User: Which surface of the target, a YceI family protein from Corynebacterium, does this minibinder cover?

Target: MTQIVLQGDYDIDPDHTAVYIEARHAMVTKIRGVFDDWEGTFSVGENLHDLKLTATVRASSINTGVPPRDVHLRSADFLDVREYPEITFESTNAWLDDELHGKVEGTLTLKGIARHEVFTLTLGGADIDPFGKYRVGFEARTEINRRDYGVMFQTVLESGGVLVSDNVTIVIDGSIVYRDPEPESGAGEF

Starting binder: EKLFENLDVSEEEFEELLEKASEKYGLSFSQVTYEDFQEAQDIANKSENFSEFMVGLFSEFSEYMAYYIELLFFTYYEYMGLR

Here is the predicted structure of the unmutated complex.
């Protein structure tokens, strides 16, 4: 394989894609929360600058494996999932800096506040999967400040300390699957 | 300086706290006894900040219990904010 081809329409593979966040709780414990329920679209026109990526995450699907923590994260103290059931991203641009590394930028809407964010993109390679489909692995990673999105939870308990770090890392680690594995060969089989 | 000085929640206040926390979070807090809460309160009274408090809780309680107790403390201070 000499170069990863990204042109065309892709499905984001829910079985091989994880969307998660990482933060520190009380400067002691690193917390990882996986969002179990999300969906997205991925298509590239002439080149990656014409990426049309959308993602919708059900905020209530946050799962850290600790029930009281998950309830708290869903509450009005944090994600307020009853008022803001979805976290969304819509790309505005993307590019590669080299064969495996690049950027995806767009609008992240979290808790009803839309802001521009830039994800660092790392491609894990491309292959033909067991079903004969062209697949490209990837990781997209960014760091946000939760206060910029109105996640402001502070209590009297925090006078003199930090409950949850302001910086939250968002990670998407997964695969995209192409519908037509050989788009450039439109001349026929072989 | 201490995170709290002389925090001293009565058993009556604790029972009200369990009620409020259960209503707020939709969780059962019945596994947390007043004795458990008093131990957590003692840790809180010795702690200079929230990080020390949580370290103390993790040392004394299981991870799951510590997080239930954490929510009780958040509920307590939310409740006090009504004074």
């Amino acid at each position: 394989m000499t170069q990863i081809v990204l042109q065309g329409d892709y499905d984001i593979d829910p079985d091989h894609t994880a969307v998660y966040i990482e933060a520190r709780h009380a400067m002691v414990t690193k917390i990882r929360g996986v969002f179990d329920d999300w969906e997205g679209t991925f298509s590239v026109g002439e080149n990656l600058h014409d990426l049309k990526l959308t993602a919708t995450v059900r905020a209530s699907s946050i799962n850290t494996g600790v029930p009281p923590r998950d309830v708290h994260l869903r509450s009005a103290d944090f994600l307020d999932v009853r008022e803001y059931p979805e976290i969304t991203f819509e790309s505005t641009n993307a590019w590669l800096d080299d064969e495996l590394h690049g950027k995806v930028e767009g609008t992240l809407t979290l808790k009803g506040i839309a802001r521009h964010e830039v994800f660092t993109l790392t491609l894990g390679g491309a292959d033909i999967d067991p079903f004969g489909k062209y697949r490209v692995g990837f990781e997209a990673r960014t760091e946000i400040n939760r206060r910029d999105y109105g996640v402001m939870f502070q209590t009297v308990l925090e006078s003199g300390g930090v409950l949850v770090s302001d910086n939250v890392t968002i990670v998407i680690d997964g695969s995209i699957v192409y519908r037509d594995p050989e788009p450039e060969s439109g001349a026929g089989e072989f | 300086e201490k995170l709290f000085e002389n925090l001293d929640v009565s058993e009556e206040e604790f029972e009200e706290l369990l009620e409020k926390a259960s209503e707020k979070y939709g969780l059962s807090f019945s596994q947390v006894t007043y004795e458990d809460f008093q131990e957590a309160q003692d840790i809180a009274n010795k702690s200079e900040n929230f990080s020390e408090f949580m370290v103390g809780l993790f040392s004394e309680f299981s991870e799951y219990m510590a997080y239930y107790i954490e929510l009780l403390f958040f509920t307590y201070y939310e409740y006090m904010g009504l004074r």

Model: The site spans a strand and loop at His25 to Val28, a partly helical stretch from Val66 to Asp77, and a largely hydrophobic segment from Phe153 to Leu163. All structures and outcomes here are computed, so real binding may differ. The starting binder, the first running best, has no reliable placement on the target.

User: Is the F58Y variant predicted to be the better binder?

Model: No, predicted worse. The edit adds a hydroxyl to an aromatic ring in the binder's third helix. Neither version docks convincingly, so contacts cannot explain the drop.

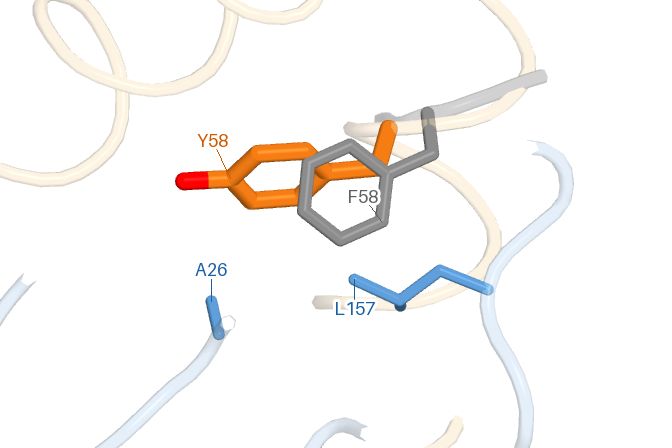
F58Y near target Ala26 and Leu157, with the old binder laid onto the new pose, the old side chain gray, the new one orange and target residues blue. Dashes in these pictures mark polar contacts in a single prediction; the text counts only contacts that most of the models share.

User: Is binding preserved with F50W?

Model: Yes, essentially preserved in the prediction. Tryptophan puts a larger ring in the third helix, but the placement stays uncertain and the running best stands.

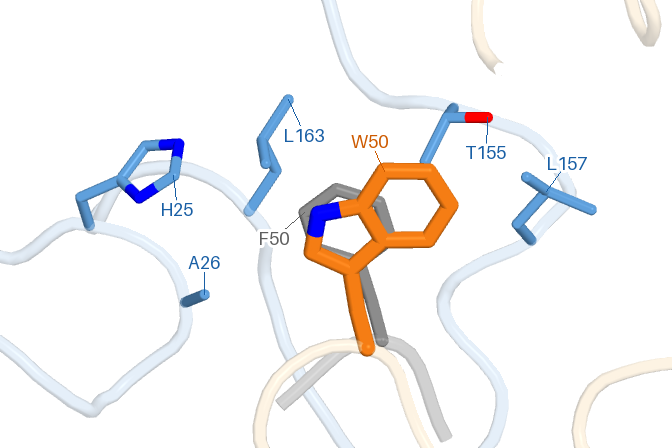
F50W with target His25, Ala26, Thr155, Leu157 and Leu163.

User: Claim: the E63K variant and the running best bind about equally. True or false?

Model: False; the variant is predicted to bind worse. It reverses a charge in the binder's fourth helix, with no dependable pose to show why that matters.

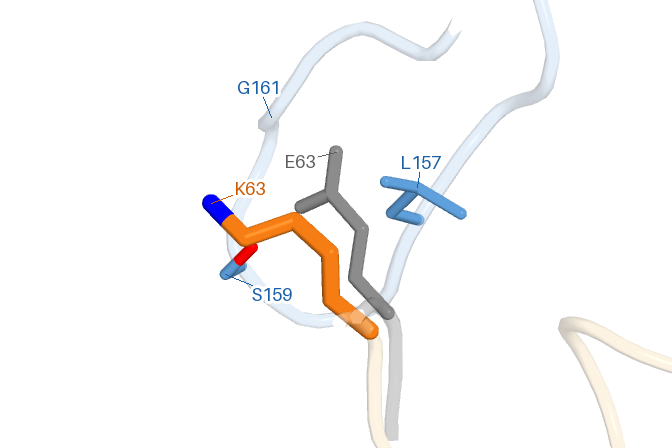
E63K near target Leu157, Ser159 and Gly161, with the old binder laid onto the new pose.

User: Would you expect Y25I with Y68F to help the binder engage the target?

Model: No, the pair is expected to hinder engagement. The first helix loses an aromatic ring and the fourth a hydroxyl. The docking remains unresolved, and neither edit can be singled out.

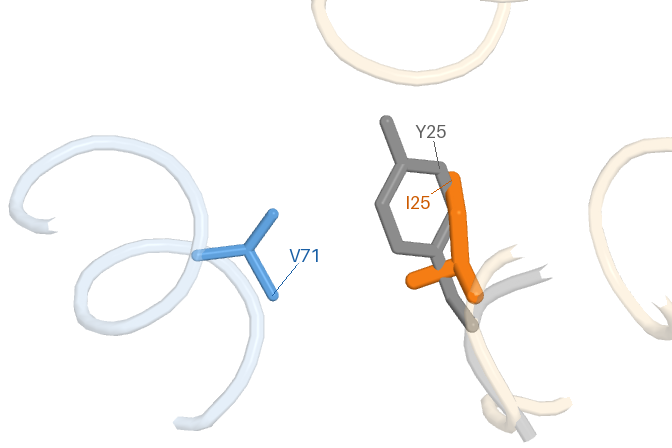
Y25I near target Val71, with the old binder laid onto the new pose.

User: Is E70D predicted to make a better binder?

Model: No, predicted worse. Aspartate keeps the charge in the fourth helix but has less reach and favors helices less. Without a trustworthy pose, either explanation is a guess.

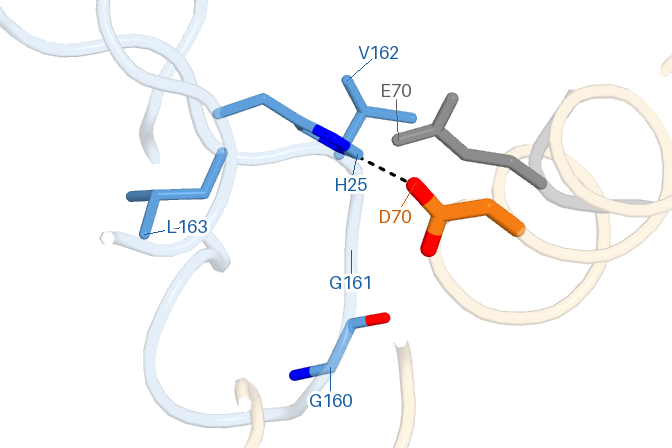
E70D with target His25 and Gly160 to Leu163.

User: Does binding survive L27F together with V55L?

Model: It is predicted to be reduced. Both edits enlarge hydrophobic side chains, one in a binder loop and one in the third helix, and no clear interface emerges.

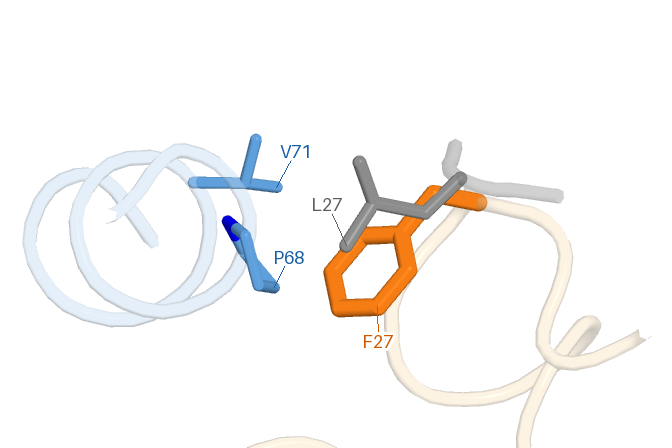
L27F with target Pro68 and Val71.

User: True or false: the Y25L variant binds about as well as the running best?

Model: False; it is modelled as worse. Leucine suits the first helix but lacks tyrosine's ring and hydroxyl. There are no reliable contacts to compare.

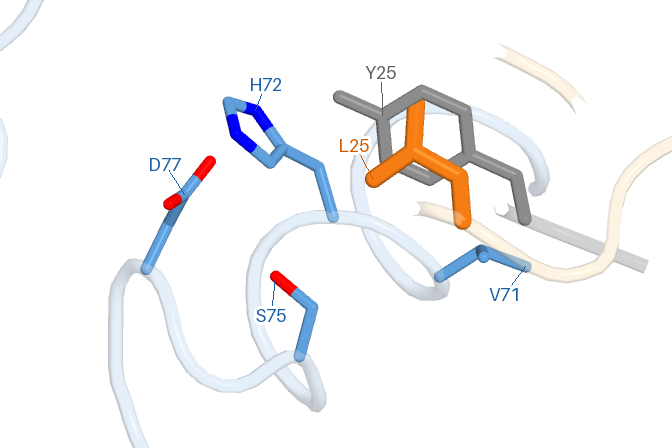
Y25L with target Val71, His72, Ser75 and Asp77.

User: Should Y25W with L27H help?

Model: No, they are expected to hinder engagement. The first helix gets a larger ring and the following loop a more polar residue, but the binder's position is still in doubt.

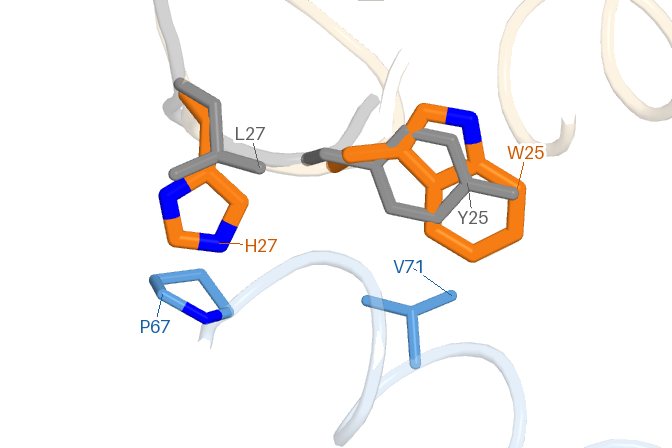
Y25W and L27H near target Pro67 and Val71, with the old binder laid onto the new pose.

User: Is the variant with E70D and L71P predicted to be better?

Model: No, predicted worse, again without a settled pose. Proline tends to break helices and may disturb the fourth, though E70D is already unfavorable alone.

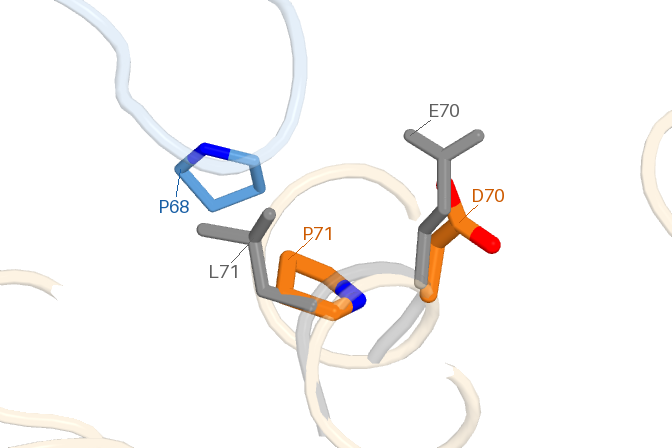
L71P and E70D near target Pro68, with the old binder laid onto the new pose.

User: Is binding preserved with M54A and F58Y together?

Model: Preserved and improved, by prediction, and the pair becomes the running best. The binder now has a well-defined pose. In its third helix, Tyr58 rests against target His25, a suitable partner for an aromatic ring, while Ala54 just grazes target Ala26.

Since F58Y alone fares worse, M54A makes the difference in this pairing, perhaps because removing the long methionine lets the helix approach the target. No trial shows whether M54A would suffice by itself.

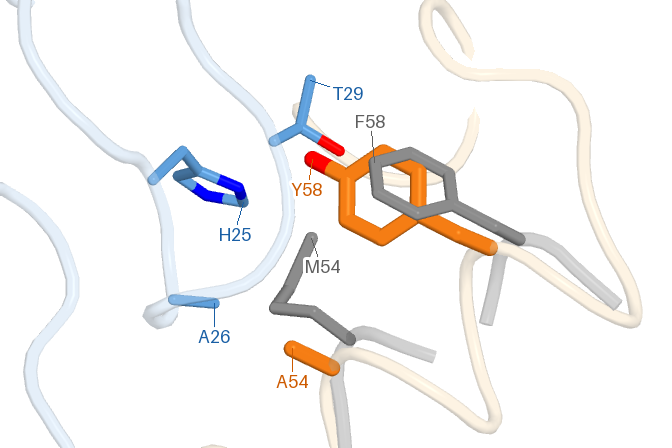
M54A and F58Y with target His25, Ala26 and Thr29.

User: Claim: the Y67D variant and this running best bind about equally. True or false?

Model: False; the variant is predicted to bind worse. Binder Tyr67, in the fourth helix, lies against target Pro68, Arg69 and His72 and hydrogen-bonds to His72. Aspartate touches target Val66, Pro68 and Arg69 and forms a salt bridge with the arginine, but loses His72.

Other contacts shift too. Binder Tyr25 moves from target His72 to Val71, and binder Ser51 gains target Gly161 and the Val162 backbone. Binder Phe4 and Asn49 lose target Leu157 and Gly160. A new charge pair apparently cannot replace the broad ring and its hydrogen bond.

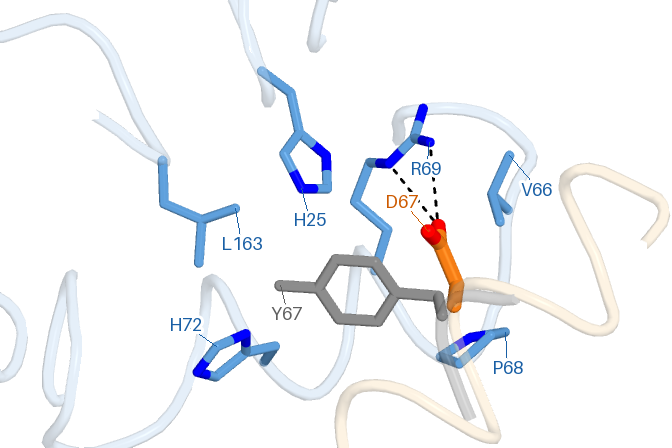
Y67D with target Val66, Pro68, Arg69 and His72.

User: Would you expect K24R to help?

Model: Yes, it is predicted to help, and it is carried forward. Lys24, in the binder's first helix, only brushes target Asp77, whereas arginine forms a salt bridge with it. The charge is unchanged, so the longer reach and broad guanidinium group probably account for the gain. It comes despite binder Asn49 losing target Gly160 and binder Phe74 losing target His72.

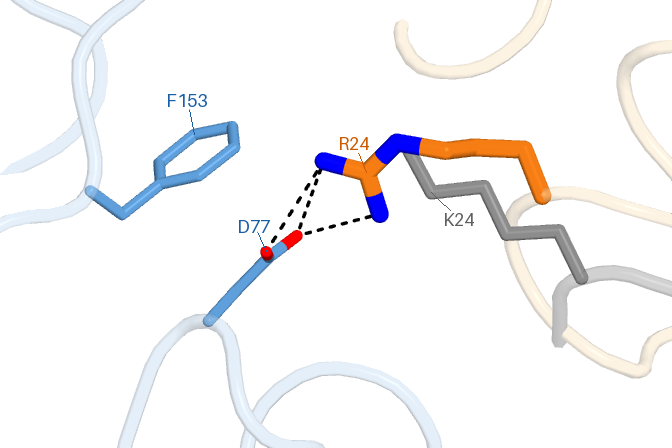
K24R with target Asp77 and Phe153.

User: Is the E63L variant predicted to be the better binder here?

Model: No, predicted worse. Binder Glu63 sits against target Val66 and forms a salt bridge with target Arg69. Leucine keeps the valine contact but cannot pair with the charge. Meanwhile binder Val55 gains target Val28, and binder Phe74 trades target Leu157 for His72.

The lost salt bridge is the likely cost. The earlier drop with E63K also fits a preference for an acid here, though that trial has no firm pose.

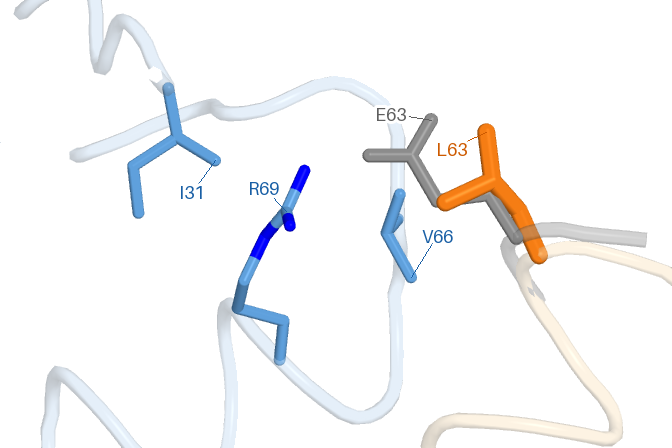
E63L with target Ile31, Val66 and Arg69.

User: Is binding preserved when F50W is combined with Y67T?

Model: No, predicted binding is greatly reduced, and the binder no longer finds a dependable position. In the running best, binder Phe50 nestles among target Ala26, Leu157 and Leu163, while binder Tyr67 covers target Pro68, Arg69 and His72.

Tryptophan may crowd the first patch, and threonine may be too small for the second. The blame cannot be divided, because the neutral result for F50W alone comes from a binder with no defined interface to lose.

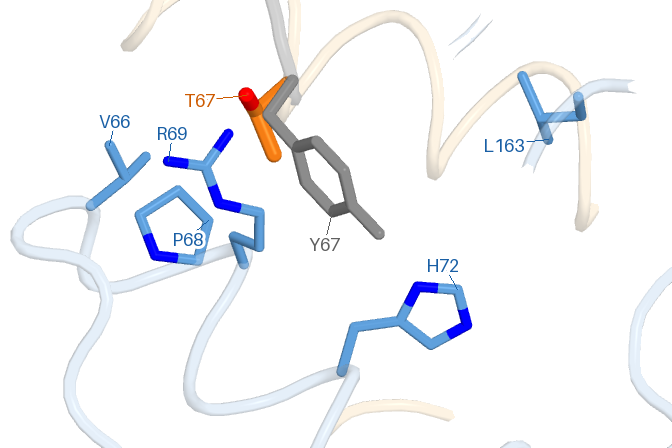
Y67T with target Val66, Pro68, Arg69, His72 and Leu163.

User: True or false: E70L leaves binding about the same?

Model: False; the variant is computed to bind worse. Binder Glu70 hydrogen-bonds to target His25, while leucine cannot and only skims target Leu163. Binder Tyr58 picks up a hydrogen bond to that histidine, binder Tyr67 leans on it, and binder Phe50 gains target Val162. However, binder Phe50 and Ser51 both lose hold of target Ala26.

Together with E70D, this suggests that the position needs both glutamate's polar tip and its length.

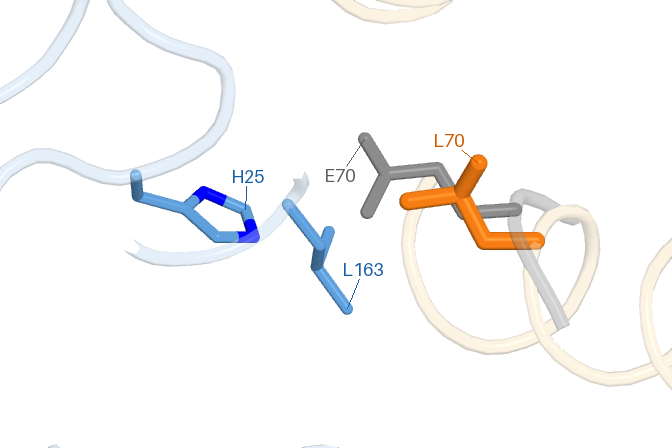
E70L with target His25 and Leu163.

User: Would you expect Y64S to help the binder engage the target?

Model: Yes, it is expected to help, and it becomes the running best. Tyr64, in the binder's fourth helix, presses against target Pro67 and Pro68. Serine makes only light contact with target Val66 and Pro68. Less contact does not itself explain a gain, but the bulky ring may keep the helix from settling against the prolines.

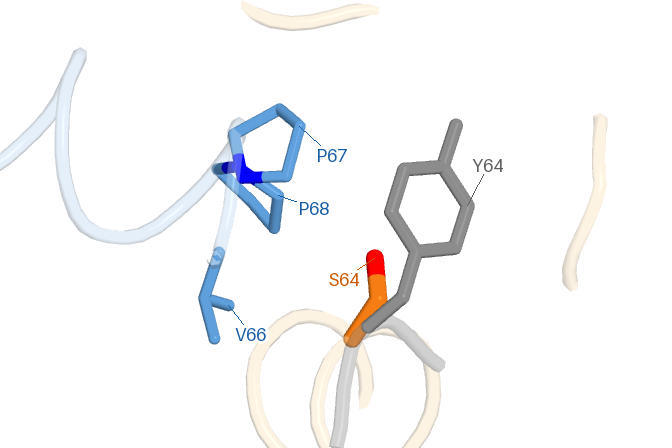
Y64S with target Val66, Pro67 and Pro68.

User: Which design is best overall?

Model: The one carrying K24R, M54A, F58Y and Y64S. It is predicted to bind far better than the start, with a confidently modelled interface.

Final binder: EKLFENLDVSEEEFEELLEKASERYGLSFSQVTYEDFQEAQDIANKSENFSEFAVGLYSEFSESMAYYIELLFFTYYEYMGLR

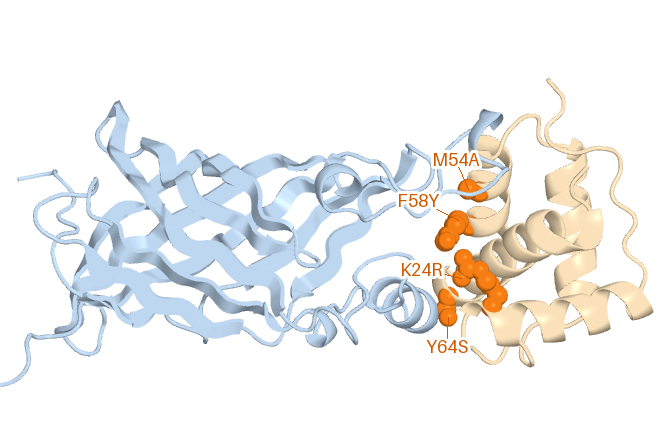
The whole final complex, with the target pale blue, the binder pale orange and side chains that differ from the start as orange spheres.

User: What does this target want from a binder?

Model: The predictions favor hydrophobic cover for the target's Phe153 to Leu163 segment. Binder Phe50 and Phe74 supply much of it, and Leu3, Phe4 and Tyr77 join them around target Leu157, although those contacts are mostly untested by edits. Around target Pro68, Val71 and His72, the favored design keeps Tyr25, Leu27, Tyr68 and especially Tyr67, whose ring and hydroxyl both engage the target.

The predictions also favor matched polar partners: binder Arg24 for target Asp77, binder Glu63 for target Arg69, and binder Glu70, alongside the Tyr58 ring, for target His25. Binder Ser51 adds a hydrogen bond to the target's Ala26 backbone. Small side chains are favored at binder position 64 and, in company with Tyr58, at 54.

They disfavor swapping either glutamate for leucine, replacing Tyr67 with aspartate, and above all combining F50W with Y67T. In these models, a particular side chain's fit appears to matter more than added bulk or hydrophobicity.